# Design review: a nanobody against the helical face of TerB

The target is the tellurite resistance protein TerB from Flavobacteriaceae, possibly one domain of it. The binder is a nanobody of 121 residues, and both chains are numbered sequentially.

Target sequence: MEFTLSEKLAMVHIIDSVIIADGEVHKGEINTLSKLMNIIDFDSNFIVQARTIDIEQSIRILSDMTPIKKSELAIILEEVAISDGYIHEKENDIMKHVFSAIGFVH

Starting nanobody sequence: EVQLVESGGGTVQPGGSLRLSCEVSGTGYRFRSLGWDRQAPGKQRELVATITSGGYTMYADSVKGRFAISRDKDKNTVYLEMNNLKPEDTAVYYCDVTATGFGGWRLHYSWGQGTQVTVSS

Predicted starting complex, target first:
Amino acid sequence: MEFTLSEKLAMVHIIDSVIIADGEVHKGEINTLSKLMNIIDFDSNFIVQARTIDIEQSIRILSDMTPIKKSELAIILEEVAISDGYIHEKENDIMKHVFSAIGFVH
Amino acid sequence: EVQLVESGGGTVQPGGSLRLSCEVSGTGYRFRSLGWDRQAPGKQRELVATITSGGYTMYADSVKGRFAISRDKDKNTVYLEMNNLKPEDTAVYYCDVTATGFGGWRLHYSWGQGTQVTVSS
């Protein structure tokens, strides 16, 4: 399965927003970036580009994906939450919002 | 490597109910999501429902409010409660799993052999 460029940028934007939310870089966040590079095939230039997209545009792009792509994103987002080792309330709110936008409920 | 054993299919009248189950096993994998796909004659396979290891669920629009997915975390078993069944629900239903290896980050997909669900008067 291949994500489009805009889908990749939107995914990276969301995950970057979660990583930066507490202002600290954790060991789990480094591990998360490694997982993303393997799953969605991106490099550090994607991170810079992703930061130029607003959150609303990113969520819209992700909500338009196929169900299979949304399922993959849900797995990635859960892995991000686990690998952080520390779940901030802002991180939890961002994740819940994205899950809802892609059709996943808890 | 990954083994999936589906059960619970059958023939019912419209408005009837069925419960599908799928037992998933395999060494060397971490199961990230479990779910159900279906394929009706002459149609493409479609996602019916999925549940992530974190408990998040997603349903196809055509089954929302009628079907309920759940899992038994202790046994890696996934269930699909199908209520108010309609003729258009007639299909082969496949259990699916998305997994990662312990040392890898690549997603692996597996499907069972399928179980027939037939809704007819």

The site poses a mixed chemical problem. Greasy target side chains (Leu36, Ile39, Ile68, Ile75, Phe99) lie among acids (Glu72, Glu78, Glu79) and lysines (Lys35, Lys70, Lys96), beside a C-terminal tail of Phe104, Val105 and His106. A binder has to cover the grease without stranding charge. At the start, CDR1 offers Arg32 to Glu79, CDR2 lies along Glu78 and the tail, and CDR3 reaches Lys35, Glu72 and Ile75.

Every structure and every outcome below is computed; nothing here has been measured at the bench. Each round is judged against the reference, the best design so far.

## Round 1: Y56R and Y109W

The substitutions are Y56R in CDR2 and Y109W in CDR3. The pair is a poorer predicted binder, and the reference stands. Tyr56 packs on the target's Phe99, Phe104, Val105 and His106. Arg56 keeps those neighbors and adds a salt bridge to Glu78 and a hydrogen bond to His106. Tyr109 hydrogen-bonds to Glu72, whereas Trp109 packs on Ile68 instead. The lost polar contact at Glu72 may matter, since an indole cannot replace the phenol's role there, but the two changes are not separated.

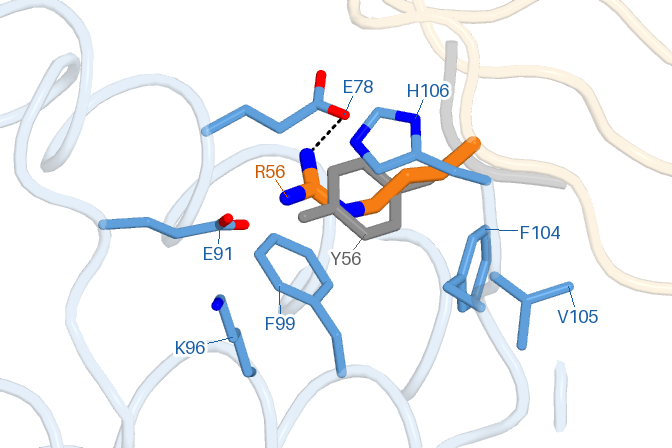
Close-up of Y56R, with the old side chain in gray, the new one in orange and target residues including Glu78, Phe99, Phe104 and His106 in blue. Throughout, dashed lines are the polar contacts of just the one model drawn; only those that persist from model to model count as bonds in the text.

## Round 2: G54R and T57S

Both substitutions, G54R and T57S, fall in CDR2. Computed binding stays about level, so the reference is kept. Gly54 makes backbone hydrogen bonds to the target's Glu78 and His106. Arg54 keeps only the one to His106, while its side chain packs on Glu78 and Ile87. Ser57 preserves the backbone pairing with Val105. Nearby, Tyr56 loses its packing on Val105 and Met58 its packing on Gly103, so gains and losses plausibly offset each other.

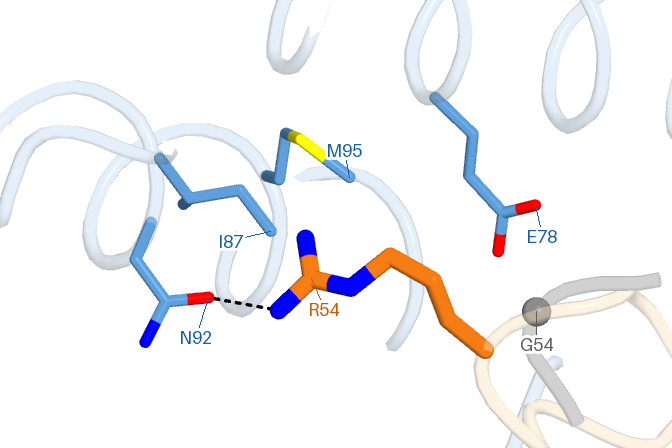
Close-up of G54R near target residues Glu78, Ile87, Asn92 and Met95.

## Round 3: S33F and T98Y

S33F in CDR1 and T98Y in CDR3 change two neighbors of the target's Ile75. The result scores far below the reference, which remains in place. Ser33 and Thr98 are modest side chains that both pack on Ile75. With Phe33 and Tyr98 the model no longer settles on a reliable placement, so no new contacts can be read. Two large rings in place of two small side chains may simply be too bulky.

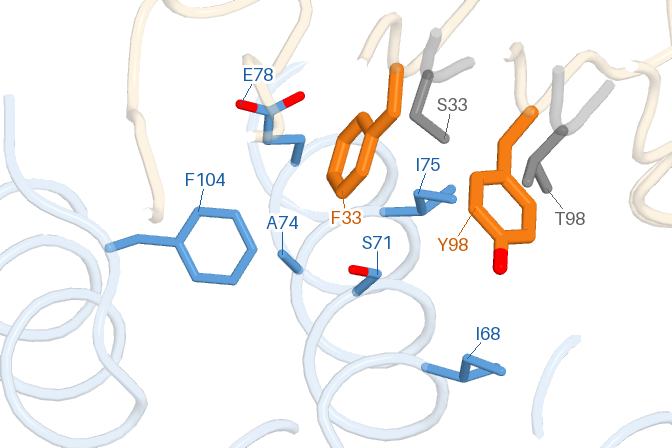
Close-up of S33F and T98Y near target residues Ile68, Ser71, Ile75, Glu78 and Phe104.

## Round 4: G54L and T98I

The substitutions are G54L in CDR2 and T98I in CDR3. This is a better predicted binder and becomes the reference. Leu54 packs on the target's Glu78 and keeps the backbone hydrogen bond to His106, though the one to Glu78 goes. Ile98 still packs on Ile75, and the unchanged Tyr109 now also packs on Ile68. Extra nonpolar surface at a largely greasy site is a likely reason, but the round cannot say which substitution supplies the benefit.

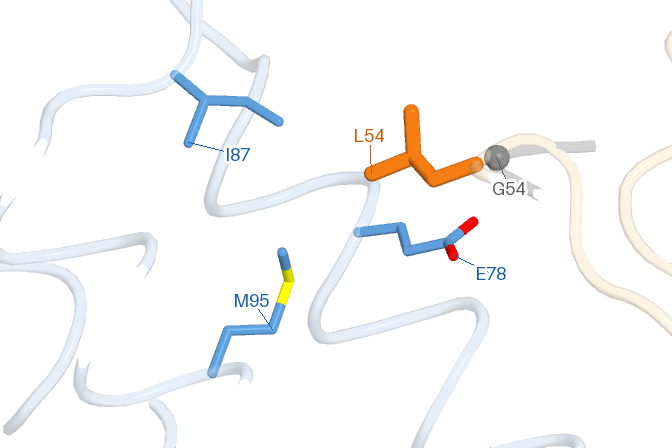
Close-up of G54L near target residues Glu78, Ile87 and Met95.

## Round 5: T52Y and S53Y

T52Y and S53Y put two tyrosines side by side in CDR2. Computed binding goes down, and the reference does not change. Thr52 hydrogen-bonds to the target's Glu78 and packs on it and on Phe104. Tyr52 turns to Ser71 and Ala74 while keeping Phe104. Tyr53 makes a backbone hydrogen bond to Glu78 and packs on Ile82, where Ser53 has only slight contact with Glu78. Thr50 loses Phe104 and Met58 loses Gly103. The larger side chains probably disturb these neighbors more than their own contacts repay.

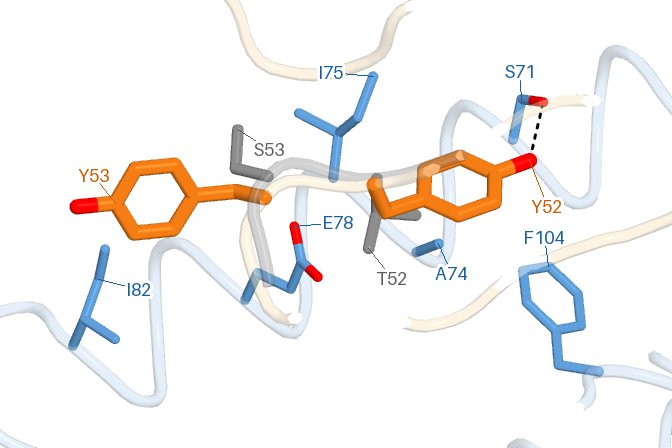
Close-up of T52Y and S53Y near target residues Ser71, Ala74, Glu78, Ile82 and Phe104.

## Round 6: G55M and L107H

G55M sits in CDR2 and L107H in CDR3. The pair scores about the same as the reference, which is retained. Met55 touches the target's Val105 and His106 as lightly as Gly55 does. Leu107 packs on Glu72; His107 does too, adding a hydrogen bond to Glu72 and packing on Ile75. Those extra contacts bring no visible gain, and the contacts do not explain why.

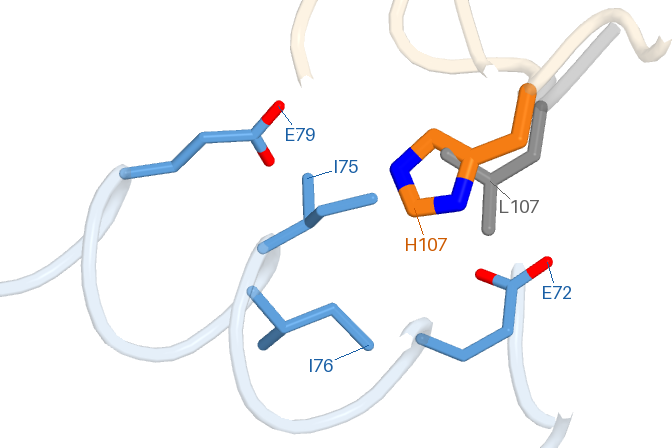
Close-up of L107H near target residues Glu72, Ile75, Ile76 and Glu79.

## Round 7: Y56R and I98V

Y56R returns, this time beside I98V in CDR3. The design is a far poorer predicted binder, and the reference holds. Tyr56 covers the target's Phe99, Phe104, Val105 and His106, and Ile98 packs on Ile75. Neither replacement can be placed with confidence. Arginine gives up an aromatic ring facing Phe99 and Phe104, a plausible cost, but I98V also trims the grease at Ile75 and may share the blame.

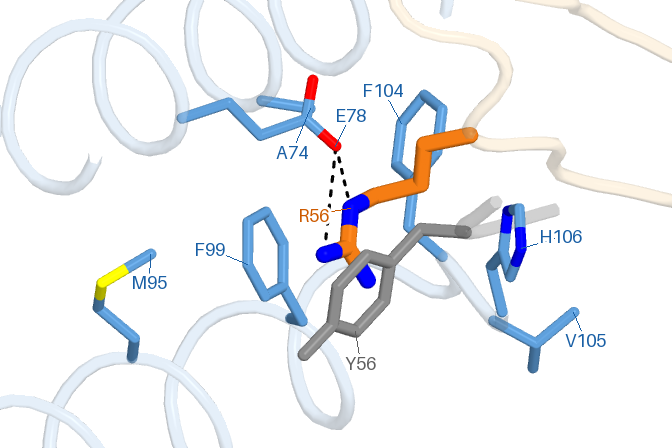
Close-up of Y56R near target residues Glu78, Phe99, Phe104, Val105 and His106.

## Round 8: S53E and Y109L

The substitutions are S53E in CDR2 and Y109L in CDR3. Predicted binding is roughly unchanged, and the reference carries on. Glu53 comes close to the target's Glu78, an acid beside an acid. Leu109 still packs on Ile68 but gives up Tyr109's packing and hydrogen bond at Glu72. Neither loss shows up in the ranking; retained nonpolar contact with Ile68 may help to compensate.

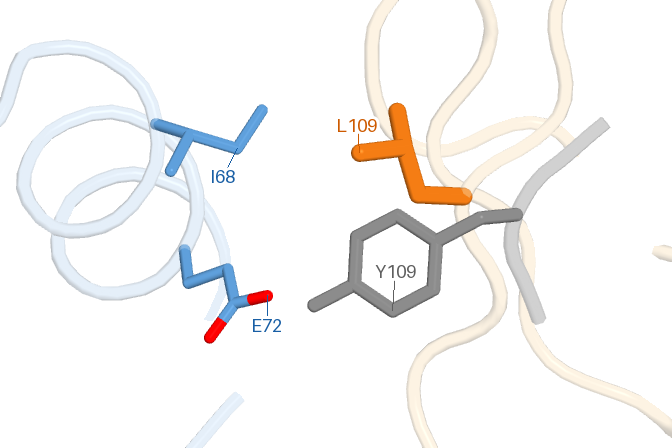
Close-up of Y109L near target residues Ile68 and Glu72.

## Round 9: L54D and L107Y

L54D changes CDR2 and L107Y changes CDR3. The pair scores far below the reference, which stays. Leu54 packs on the target's Glu78 and hydrogen-bonds to His106 through its backbone; Leu107 packs on Glu72. The model finds no dependable placement for either new side chain. Asp54 would bring negative charge toward Glu78, a probable penalty, although the contribution of Tyr107 remains unknown.

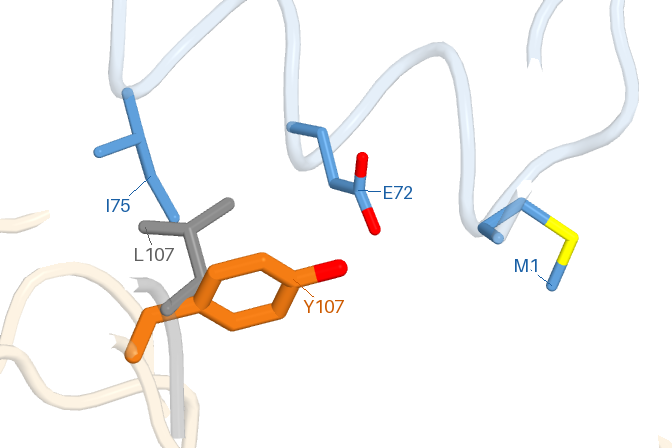
Close-up of L107Y, with the variant laid onto the earlier design's pose, near target residues Met1, Glu72 and Ile75.

## Round 10: L54R and L107V

Positions 54 and 107 change again, through L54R and L107V. Computed binding drops, and the reference is unaltered. Arg54 packs on the target's Glu78 and Ile82 and keeps the backbone hydrogen bond to His106. Val107 has only marginal contact with Glu72, where Leu107 packs, and Met58 loses its packing on Lys70. The shorter valine likely covers too little, but its share cannot be split from that of Arg54.

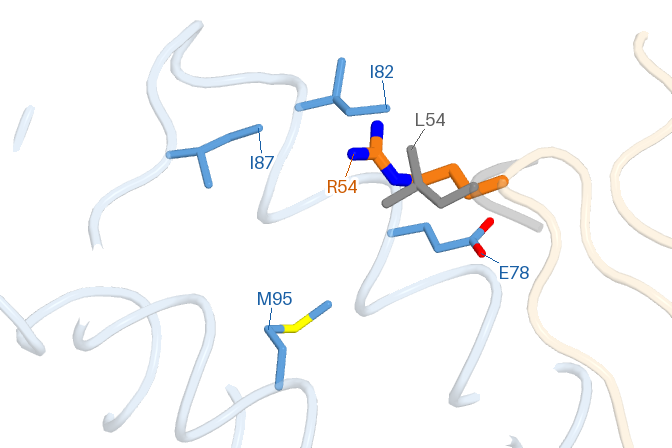
Close-up of L54R near target residues Glu78, Ile82, Ile87 and Met95.

## Round 11: W105F and L107F

W105F and L107F place two phenylalanines in CDR3. The design scores above the reference and replaces it. Trp105 packs on the target's Lys35 and Ile39. Phe105 leaves Lys35, keeps Ile39 and gains Thr32, Leu36, Ile76 and Glu79. Phe107 holds Glu72 and adds Met1, Ile75 and Ile76. Broader nonpolar contact with the helices is the likely source of the gain, shared between the two positions in unknown proportion.

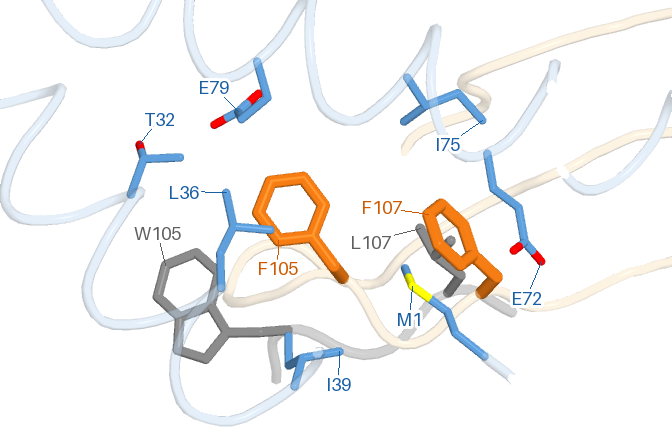
Close-up of W105F and L107F near target residues Thr32, Leu36, Ile39, Glu72 and Ile75.

## Round 12: T50F and Y109Q

T50F is in CDR2 and Y109Q in CDR3. The result is a poorer predicted binder, so the reference persists. Phe50 keeps the target's Phe104 and adds Pro67 and Ser71. Gln109 loses the hydrogen bond to Glu72 and most of the contact with Ile68. Around them, Leu54 gains Met95, Ser33 trades Ile75 for a hydrogen bond to Ser71, and Thr52 no longer packs on Glu78 or Phe104. The bulk of Phe50 may displace these neighbors.

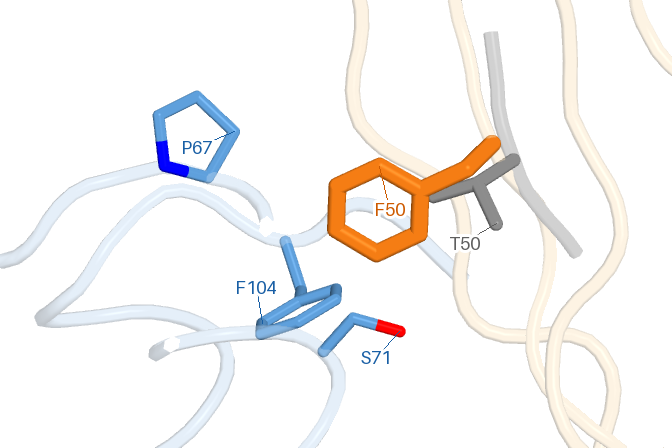
Close-up of T50F near target residues Pro67, Ser71 and Phe104.

## Round 13: S33T and T57A

The substitutions are S33T in CDR1 and T57A in CDR2. Computed binding goes up, and this design becomes the reference. Thr33 packs on the target's Ile75 as Ser33 does. Ala57 keeps the backbone pairing with Val105 but drops the threonine side chain's hydrogen bond to Val105's backbone. Leu54 gains Met95, while Thr50 loses Phe104 and Tyr56 loses Val105. The contacts alone do not account for the improvement.

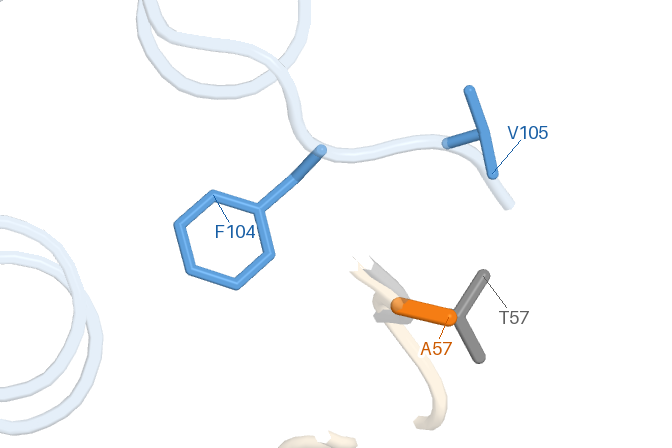
Close-up of T57A near target residues Phe104 and Val105.

## Round 14: M58K and Y109H

M58K alters CDR2 and Y109H alters CDR3. The pair is a far poorer predicted binder, and the reference is kept. Met58 packs on the target's Pro67, Lys70 and Phe104. Lys58 lies close to Lys70, loses Pro67 and picks up Gly103. His109 retains both the packing on Ile68 and the hydrogen bond to Glu72. The whole pose shifts, and Leu47 and Leu54 lose Pro67 and Met95. Repulsion between the two lysines is a reasonable suspect.

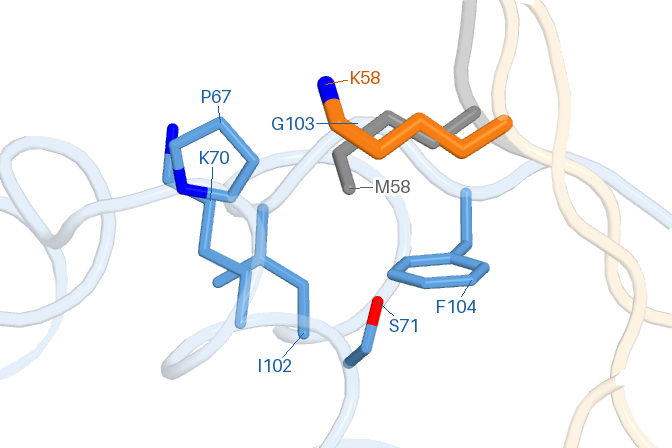
Close-up of M58K near target residues Pro67, Lys70, Gly103 and Phe104.

## Round 15: L54M and A57P

L54M and A57P both fall in CDR2. The design scores below the reference, which is unchanged. Leu54 packs on the target's Glu78 and Met95 and makes a backbone hydrogen bond to His106. Met54 keeps Glu78 and gains Ile87, but loses the other two contacts. Pro57 retains the backbone pairing with Val105 and packs on it, and Thr50 regains Phe104. The lost hydrogen bond to His106 may contribute; which substitution causes it is unclear.

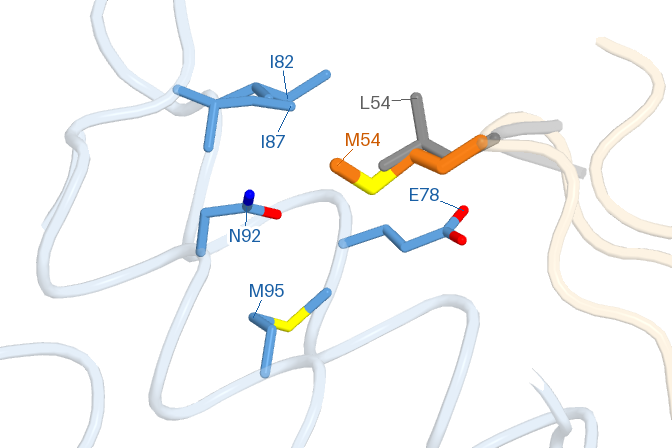
Close-up of L54M near target residues Glu78, Ile82, Ile87 and Met95.

## Round 16: T33M and Y56E

T33M is in CDR1 and Y56E in CDR2. Predicted binding weakens, and the reference remains. Met33 keeps the target's Ile75 and adds Ser71 and Phe104. Glu56 still packs on Phe99, Phe104 and His106 and gains a hydrogen bond to His106. Leu54, however, loses both Met95 and its backbone hydrogen bond to His106. Glu56 also lacks the aromatic ring that suits Phe99 and Phe104, a possible cost despite the preserved contacts.

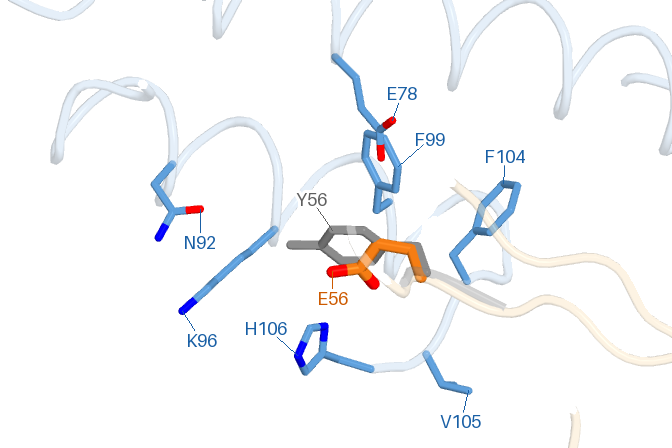
Close-up of Y56E near target residues Phe99, Phe104, Val105 and His106.

## Round 17: R32S and T52P

R32S changes CDR1 and T52P changes CDR2. The pair scores far below the reference, which stays. Arg32 packs on the target's Ile75 and forms a salt bridge with Glu79; Ser32 has only faint contact with Ile75 and Glu78. Pro52 loses Thr52's hydrogen bond to Glu78, keeping Phe104 and adding Ala74. Arg30 also gives up its salt bridge with Glu79, and Leu54 loses Met95 and His106. Losing positive charge opposite Glu79 is a likely part of the cost.

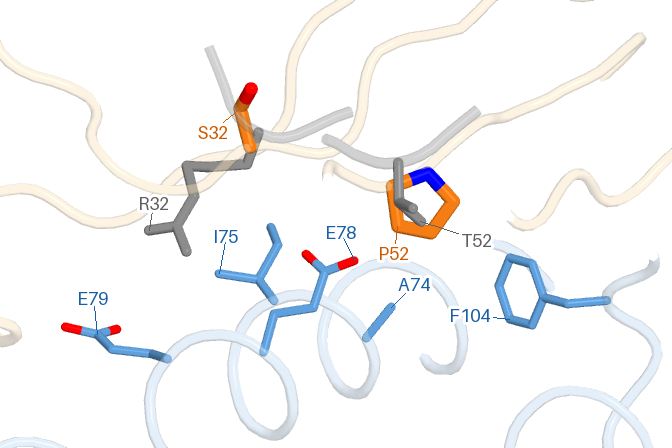
Close-up of T52P and R32S near target residues Ala74, Ile75, Glu78, Glu79 and Phe104.

## The resulting design

The overall best is the design from Round 13. It differs from the start by S33T, G54L, T57A, T98I, W105F and L107F, and is a far better predicted binder than the starting nanobody.

Final nanobody sequence: EVQLVESGGGTVQPGGSLRLSCEVSGTGYRFRTLGWDRQAPGKQRELVATITSLGYAMYADSVKGRFAISRDKDKNTVYLEMNNLKPEDTAVYYCDVIATGFGGFRFHYSWGQGTQVTVSS

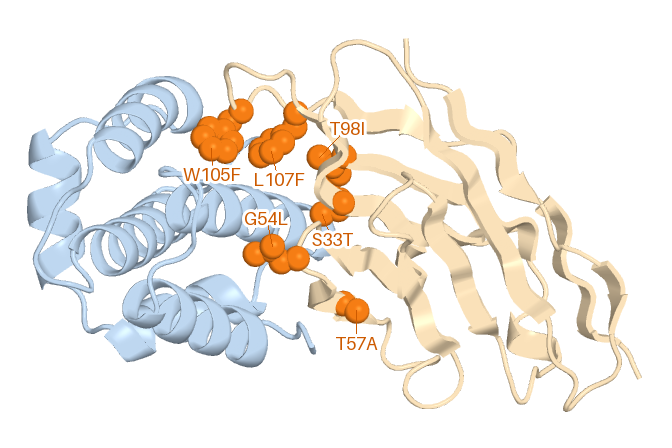
The whole final complex, with the target in pale blue, the binder in pale orange and the side chains that differ from the start as orange spheres.

## What this target wants from a binder

The predictions favor a greasy CDR3 against the helices. Phenylalanine at 105 and 107 spans Leu36, Ile39, Ile75 and Ile76, and isoleucine at 98 sits on Ile75. At 107, histidine is neutral, while valine and tyrosine appear only in weaker pairs. Position 109 is less settled: tyrosine serves Ile68 and Glu72, yet leucine comes through without visible loss.

In CDR2, the predictions favor leucine at 54; arginine, methionine and aspartate in its place all occur in losing pairs. Tyrosine suits 56, where arginine and glutamate never help despite new polar contacts. Position 57 wants to keep its backbone pairing with Val105, and alanine suffices. Methionine fits 58, and threonine at 52 answers Glu78.

In CDR1, arginine at 32 answers Glu79, and a small threonine at 33 fits beside Ile75, where phenylalanine and methionine fall in losing pairs.

What to avoid is bulk at 33, 50 and 52, a lysine facing Lys70, and probably an acid at 54 near Glu78, though glutamate at 53 is tolerated. Because every round changes two positions at once, each of these preferences is a lead to test singly.